Designing a nanobody against a toxin-activating lysine-acyltransferase

How can a few protein loops grip a surface that mixes exposed backbone, greasy side chains and charged groups? Backbone needs hydrogen-bond partners, hydrocarbon needs a close fit, and polar groups need compensation for any water they lose. This site, on a toxin-activating lysine-acyltransferase from Methylobacterium, presents all three. Every structure and binding effect described here is a computational prediction, not a measurement.

Target sequence, possibly one domain of the protein: MIETMADAAISSDLKLVQLPDANTAVGLAVRFMSGRTAYAELPFGSWSSAICNQVGRGHYAFVTDNTDKVVGYAGWAMTPEAKAEAWADQGVELSDAECREGDCLIMNTWIADTPAVHRFLVDAVRAGARDKKTIYFRRVYDDGRRRVVRIAVNEFVTGHLERNVEAALSAATQDAPLYNH

Starting nanobody: EVQLVESGGGLVQPGGSLRLSCAASGFFGLINVIAWFRQAPGKEREGVSGINTGDGSTYYADSVKGRFTISSDNAKNTVYLQMNSLRPEDTAVYYCARALVLSNNFLIIEDYGYWGKGTLVTVSS

Structure prediction before any mutation:
């Protein structure tokens, strides 16, 4: 017997979760990330600072399964278009204060343990970002190059996005940390 | 900081209507569920209705289905509970709450981490 798409949807008892205590949320995120090969070789202070900022702004969510195990994490920034474009085009680093509000969404951190968790996070962003202009993420290539990918929200929400954009989003969300944000 | 302020409570006769409002501030995230809970004198707080303001999906307790309608105006960051055909057993303090957990059931009280101070609804003959 082969599982159907309906069976996959039924077995997908995933939840988005924030914690009431920010220090506990940072600790859980650090524990979730520190065991991953992609994070083990990076400066702890850099990626943990990004997590602290995301959690402090409330710009994060864990994904848990039906046993309350953490199976994913998303962290982001919100910024006006001018600052998002300066970041994307010129590499201008944004301060925590510059990441609090705006009509553009920068997905700094994206960890999904399975394809089902990845799709769950994509759907959550589609629902939550409907009033934003553009979603930005950083694609990391096998040779270490990084480039910014832009997705207009109306294209992302309609699900009309070309397969190339889905591939870029998937590549950007593999276990390649985005610690400079 | 997230703040939730309820309004619209009052005294109404059985069969009457009221509209409650919940003004939410400091709010953005991927967990966009606002719900109404109520607590009658001597009873535990119970779920009434919830809405995901991101996708518009709604949830109702069986005791209020067909009589109460939850809605949102995202431009005003406000959630409404339209209560029709009110009964004396609807008498309670009504609380607006914001979820920390997004699940399939919007009325699980343990999923909520932000609470308003409540507004009193009295239905009396």

Numbering runs sequentially along each chain and follows no antibody scheme. At the start, the binder's CDR3 loop lies along a target strand, with L100 and L102 making backbone hydrogen bonds to target Q18 and L16, and V101 resting on target K15 and V17. In CDR1, binder I31 meets the same strand, while F28 and L30 lie against a patch around target W76. All edits are to the binder, and each variant is compared with the running best.

What happens with S103G and N104R in CDR3?

Result: The pair brings a predicted gain and becomes the running best. Neither original residue has a lasting contact with the target. G103 has none either, and R104 only grazes target S11. Glycine may let the loop bend more easily, and arginine has a longer reach, but these sparse contacts do not explain the gain or say which edit supplies it.

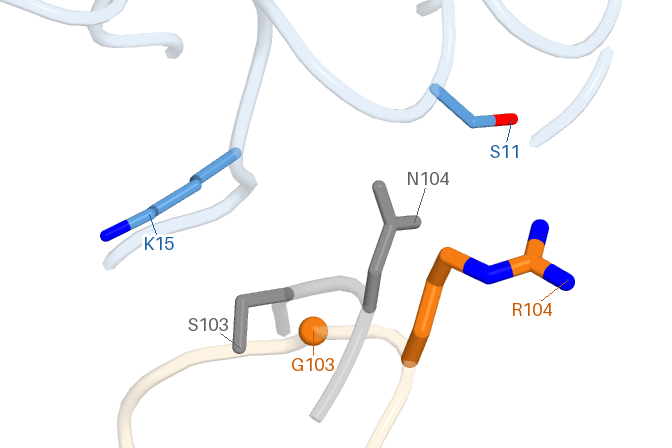
S103G and N104R are shown near target S11 and K15, with old side chains gray, new ones orange and target residues blue. The close-ups each come from a single predicted structure, whose polar contacts are dashed; the text follows the consensus of the predictions, so the two can differ.

What does F28Y do in CDR1?

Result: This is a predicted gain, and the edit is carried forward. Binder F28 lies against target W76, M78, G128 and K132. Tyrosine gives up W76, keeps the other three and adds a hydrogen bond to the backbone of G128. The position seems to reward a side chain that can both pack and satisfy a polar group.

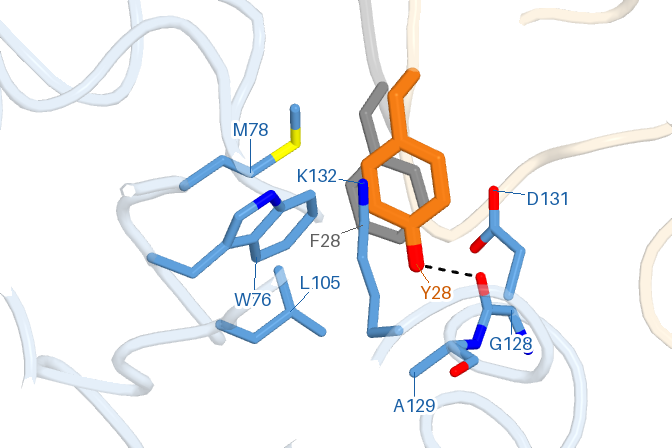
F28Y is shown with target W76, M78, G128 and K132.

How do G54H in CDR2 and L100H in CDR3 fare together?

Result: They give a large predicted loss and are dropped. Binder G54 skims target A127 and R130, while L100 pairs with the backbone of target Q18 and nestles against Q18 and P20. The variant has no reliable modelled pose, so its contacts are unknown. Crowding at 54 or added polarity at 100 could be responsible.

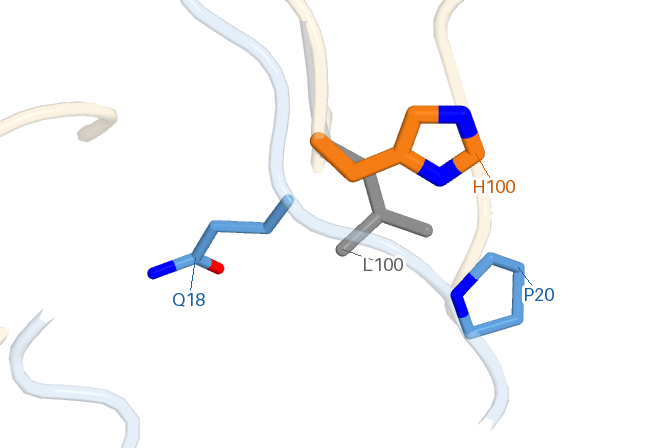
L100H is shown beside target Q18 and P20.

What follows from F27Y and Y28N in CDR1?

Result: A predicted gain follows, and both edits join the running best. Binder F27 has no regular target partner, and Y27 just brushes target Q18. N28 keeps the contact with target M78 but trades those with G128 and K132 for hydrogen bonds to target H59 and the backbone of target R100. Binder L30 also exchanges target A124 for G128. The small amide's hydrogen bonds are a plausible source of the gain, though the edits are not tested apart.

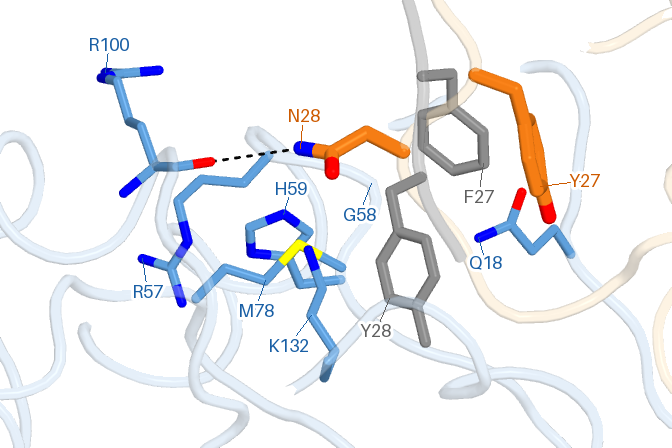
F27Y and Y28N are shown with target Q18, H59, M78 and R100.

What is the effect of I31Q in CDR1 with T53S in CDR2?

Result: The predicted loss is large, and neither edit stays. Binder I31 sits against target L16, V17 and Q18, whereas T53 makes no consistent contact. No dependable pose emerges for the variant. Putting a polar amide against that largely greasy stretch is the likelier cause, but serine could also alter CDR2.

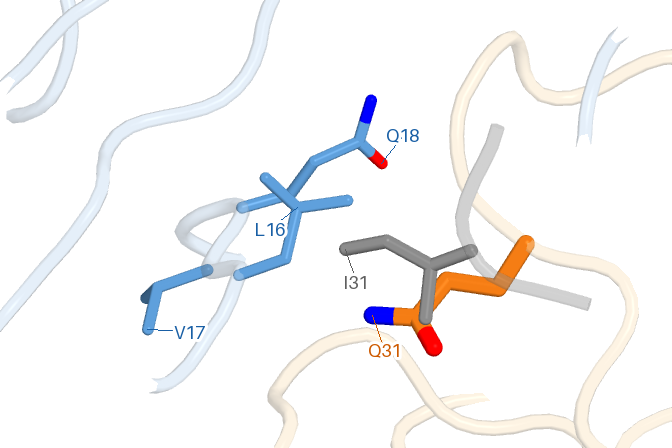
I31Q is shown by target L16, V17 and Q18, with the variant laid onto the earlier design's pose.

How does the binder respond to I31T and D55Y?

Result: It suffers a large predicted loss, so the running best stands. Threonine is smaller and more polar than isoleucine and may cover the target strand less well. In CDR2, tyrosine puts a bulky ring where binder D55 only skirts target A127. The variant cannot be placed with confidence, and either edit could be the cause.

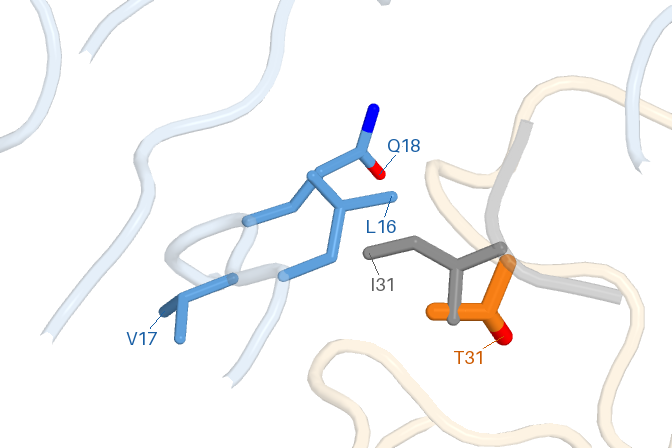
I31T is shown by target L16, V17 and Q18, with the variant overlaid on the earlier design's pose.

What does L100N do by itself?

Result: This edit causes a large predicted loss and is discarded. Binder N100 keeps the backbone pairing with target Q18 and even adds a hydrogen bond to that residue's backbone. However, leucine's packing against Q18 and P20 disappears. The extra bond apparently cannot repay the loss of nonpolar contact on the proline ring and glutamine side chain.

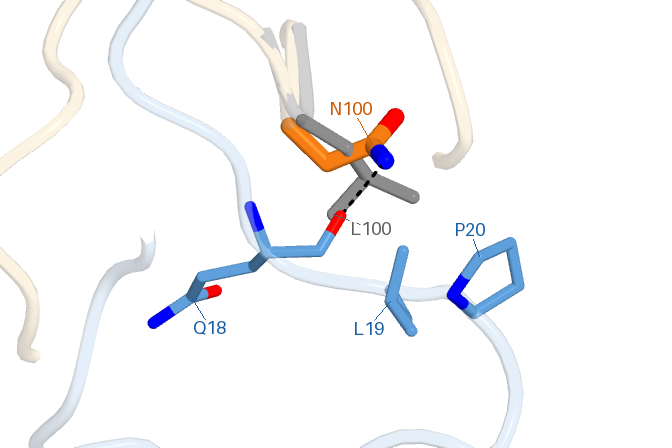
L100N is shown with target Q18, L19 and P20.

What about L102R, further along CDR3?

Result: A large loss is predicted, and leucine stays. Like leucine, binder R102 pairs with the backbone of target L16 and lies against that residue. Elsewhere, binder N28 loses its hydrogen bonds to target H59 and R100. A charged group may be costly beside a greasy leucine and may unsettle CDR1, though the unchanged local contacts do not establish this.

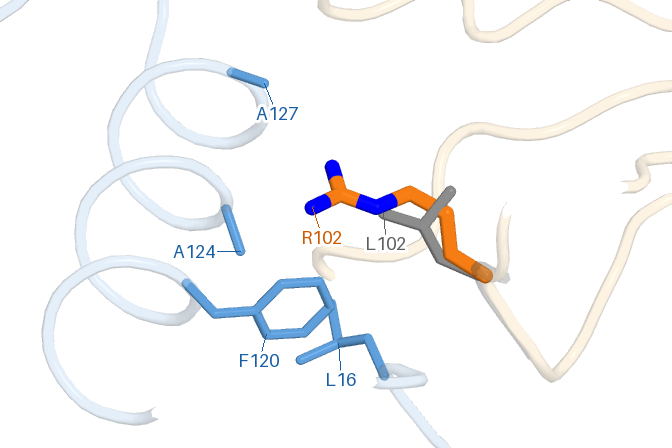
L102R is shown among target L16, F120, A124 and A127.

What comes of combining L30H and G54I?

Result: The combination is set aside after a large predicted loss. Binder L30 fits against target W76, V125 and G128, a nonpolar patch that probably suits histidine less well. Isoleucine adds branched bulk where binder G54 passes target A127 and R130. With no trustworthy pose, the two effects cannot be separated.

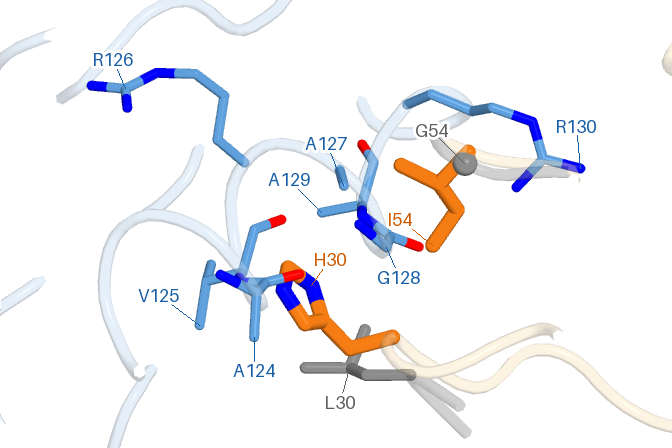
L30H and G54I are shown near target V125, A127, G128 and R130, with the variant laid onto the earlier design's pose.

How do I31V and L100Y compare with the running best?

Result: They produce a large predicted loss and are not kept. Valine shortens the binder side chain resting on target L16, V17 and Q18, while tyrosine enlarges the one on target Q18 and P20. The pose is too uncertain to read. Both edits retain much hydrocarbon, which suggests that shape matters at one or both positions.

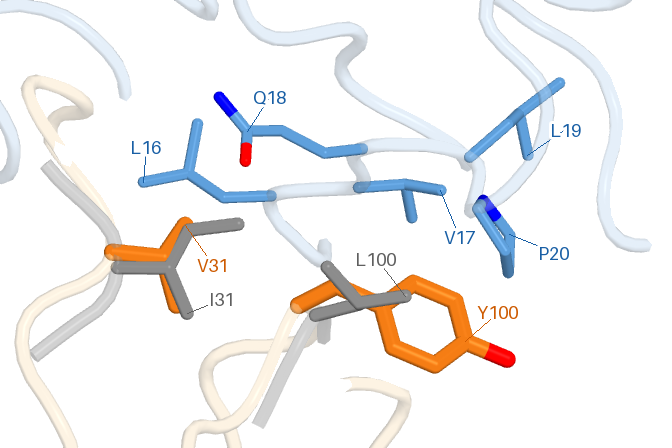
I31V and L100Y are shown along the target stretch from L16 to P20.

What does G54Y do alone?

Result: The outcome is a predicted loss, so glycine remains. Where glycine lightly meets target A127 and R130, tyrosine presses against A127 and G128. Meanwhile binder N28 loses both hydrogen bonds, and binder I31 loses target Q18. Bulk here seems to buy local contact at the expense of CDR1, a reading consistent with the paired histidine and isoleucine variants.

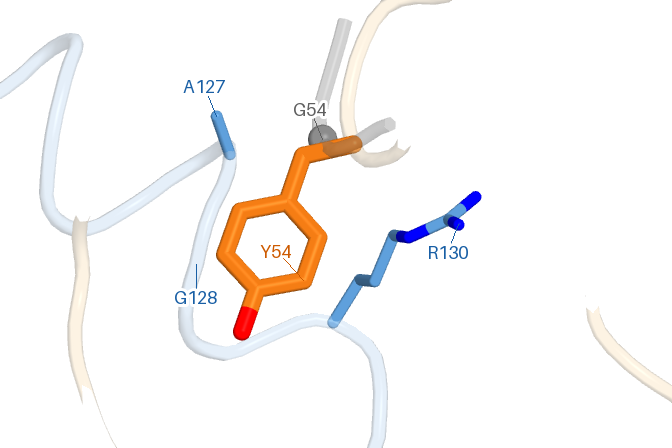
G54Y is shown with target A127, G128 and R130.

What happens when L30V accompanies L100F?

Result: Together they bring a large predicted loss and are dropped. Valine has less reach toward target W76, V125 and G128, and phenylalanine presents a rigid ring to target Q18 and P20. No credible pose is found. Both replacements are hydrophobic, so a poorer fit is a reasonable inference, though it cannot be assigned to either one.

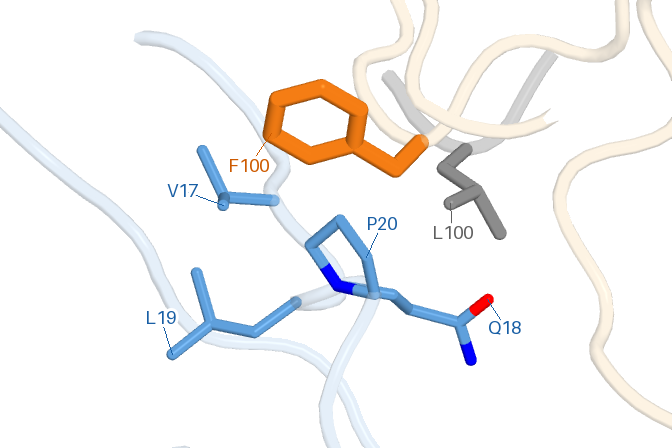
L100F is shown with target V17, Q18, L19 and P20.

How does L100D fare?

Result: Aspartate gives a large predicted loss, with no well-defined pose, and is not adopted. It removes the binder's greasy side chain from target Q18 and P20 and introduces a charge that would be costly to shield from water. Like asparagine, it points to a need for nonpolar packing here.

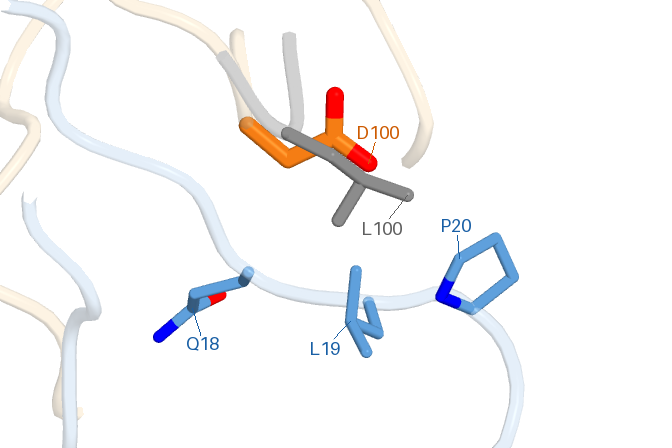
L100D is shown beside target Q18, L19 and P20.

What do T53W and D55I do in CDR2?

Result: The running best is unchanged, as the pair shows a large predicted loss. Binder W53 finds no stable partner, and I55 only brushes target R130 along with A127, which aspartate already grazes. The pose shifts: binder N28 loses both hydrogen bonds, and binder R104 moves from target S12 to K15. The added hydrophobic bulk appears to disturb existing contacts while offering little in return.

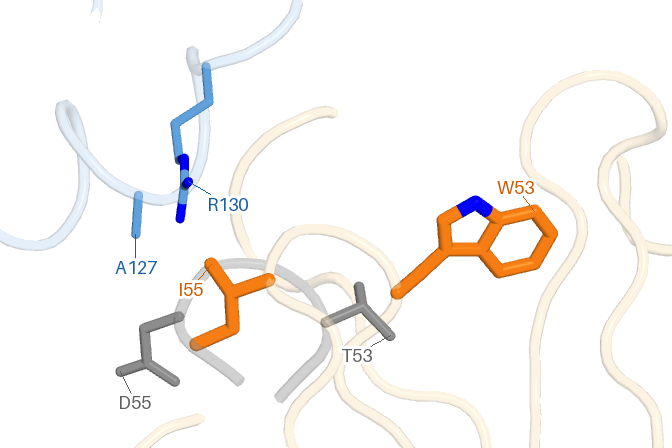
T53W and D55I are shown near target A127 and R130.

What is the effect of I31W with R104K?

Result: Predicted binding is essentially unchanged, and the edits are not carried forward. Binder W31 keeps target L16 and Q18 but exchanges V17 for A61. In the running best, binder R104 rests on target S12 and forms a salt bridge with D13, whereas K104 scarcely reaches D13. The pose moves, and binder N28 loses its contacts as binder Y27 gains hydrogen bonds to target D131 and the backbone of G128. Gains and losses may cancel in this different arrangement.

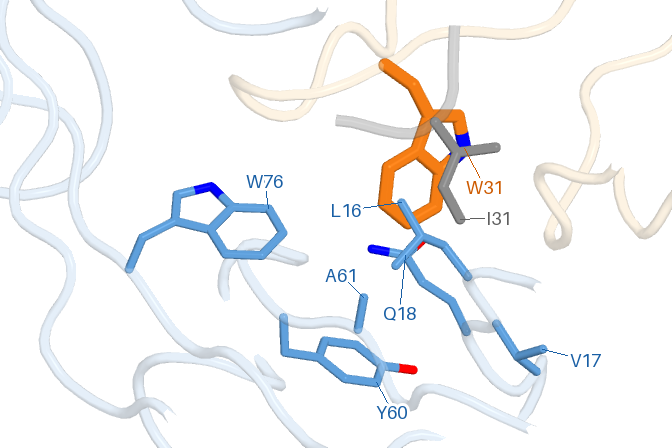
I31W is shown with target L16, V17, Q18 and A61.

What does R104N, a return to the starting residue, do?

Result: It yields a predicted loss, so arginine stays. Binder N104 makes a hydrogen bond to the backbone of target S12, but the packing on S12 and the salt bridge with D13 are gone. Since G103 is still present, this isolates a benefit of arginine, probably from its reach and positive charge.

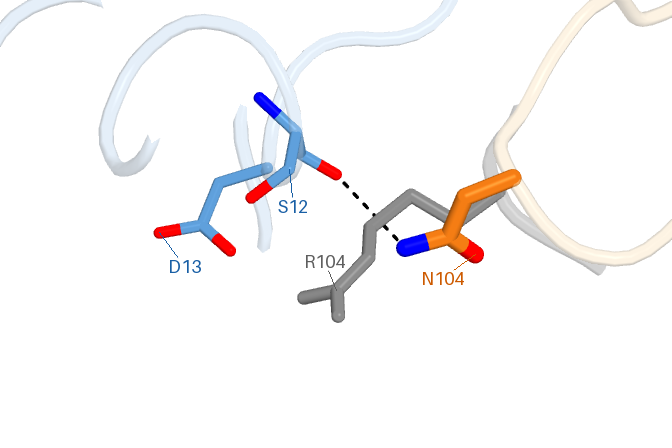
R104N is shown with target S12 and D13.

The best design overall carries F27Y, F28N, S103G and N104R. It shows a large predicted gain over the start, and its interface is modelled with confidence.

Final nanobody: EVQLVESGGGLVQPGGSLRLSCAASGYNGLINVIAWFRQAPGKEREGVSGINTGDGSTYYADSVKGRFTISSDNAKNTVYLQMNSLRPEDTAVYYCARALVLGRNFLIIEDYGYWGKGTLVTVSS

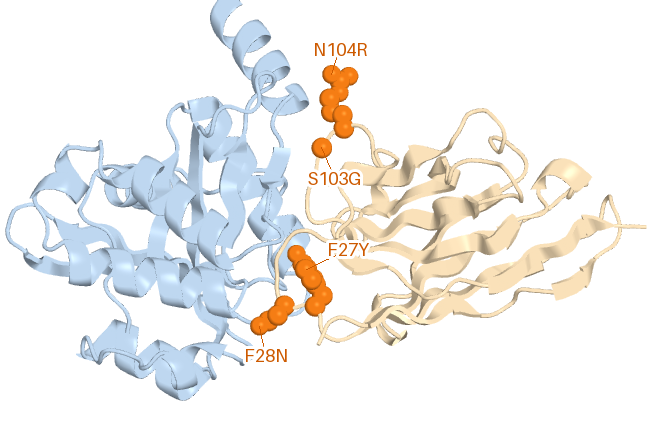
The final complex is shown with the target pale blue, the binder pale orange and side chains that differ from the start as orange spheres.

What does this target want from a binder? The predictions favor a CDR3 that pairs with the backbone of target L16 and Q18 and covers that strand with aliphatic side chains, binder L100, V101 and L102. Leucine at 100 and 102 has the most direct support, while V101 is never varied. In CDR1, they favor keeping L30 on target W76 and V125, and a substantial hydrophobic residue at 31, although both positions are changed only in paired edits.

Around this core, the predictions favor polar side chains with definite partners: binder N28 for target H59 and the R100 backbone, and binder R104 for target D13. Binder Y27 and G103 have no separately demonstrated benefit. The changes to avoid are polar or charged replacements at binder 100 and 102, bulk at 54, and probably rings at 100 or added hydrophobic bulk elsewhere in CDR2.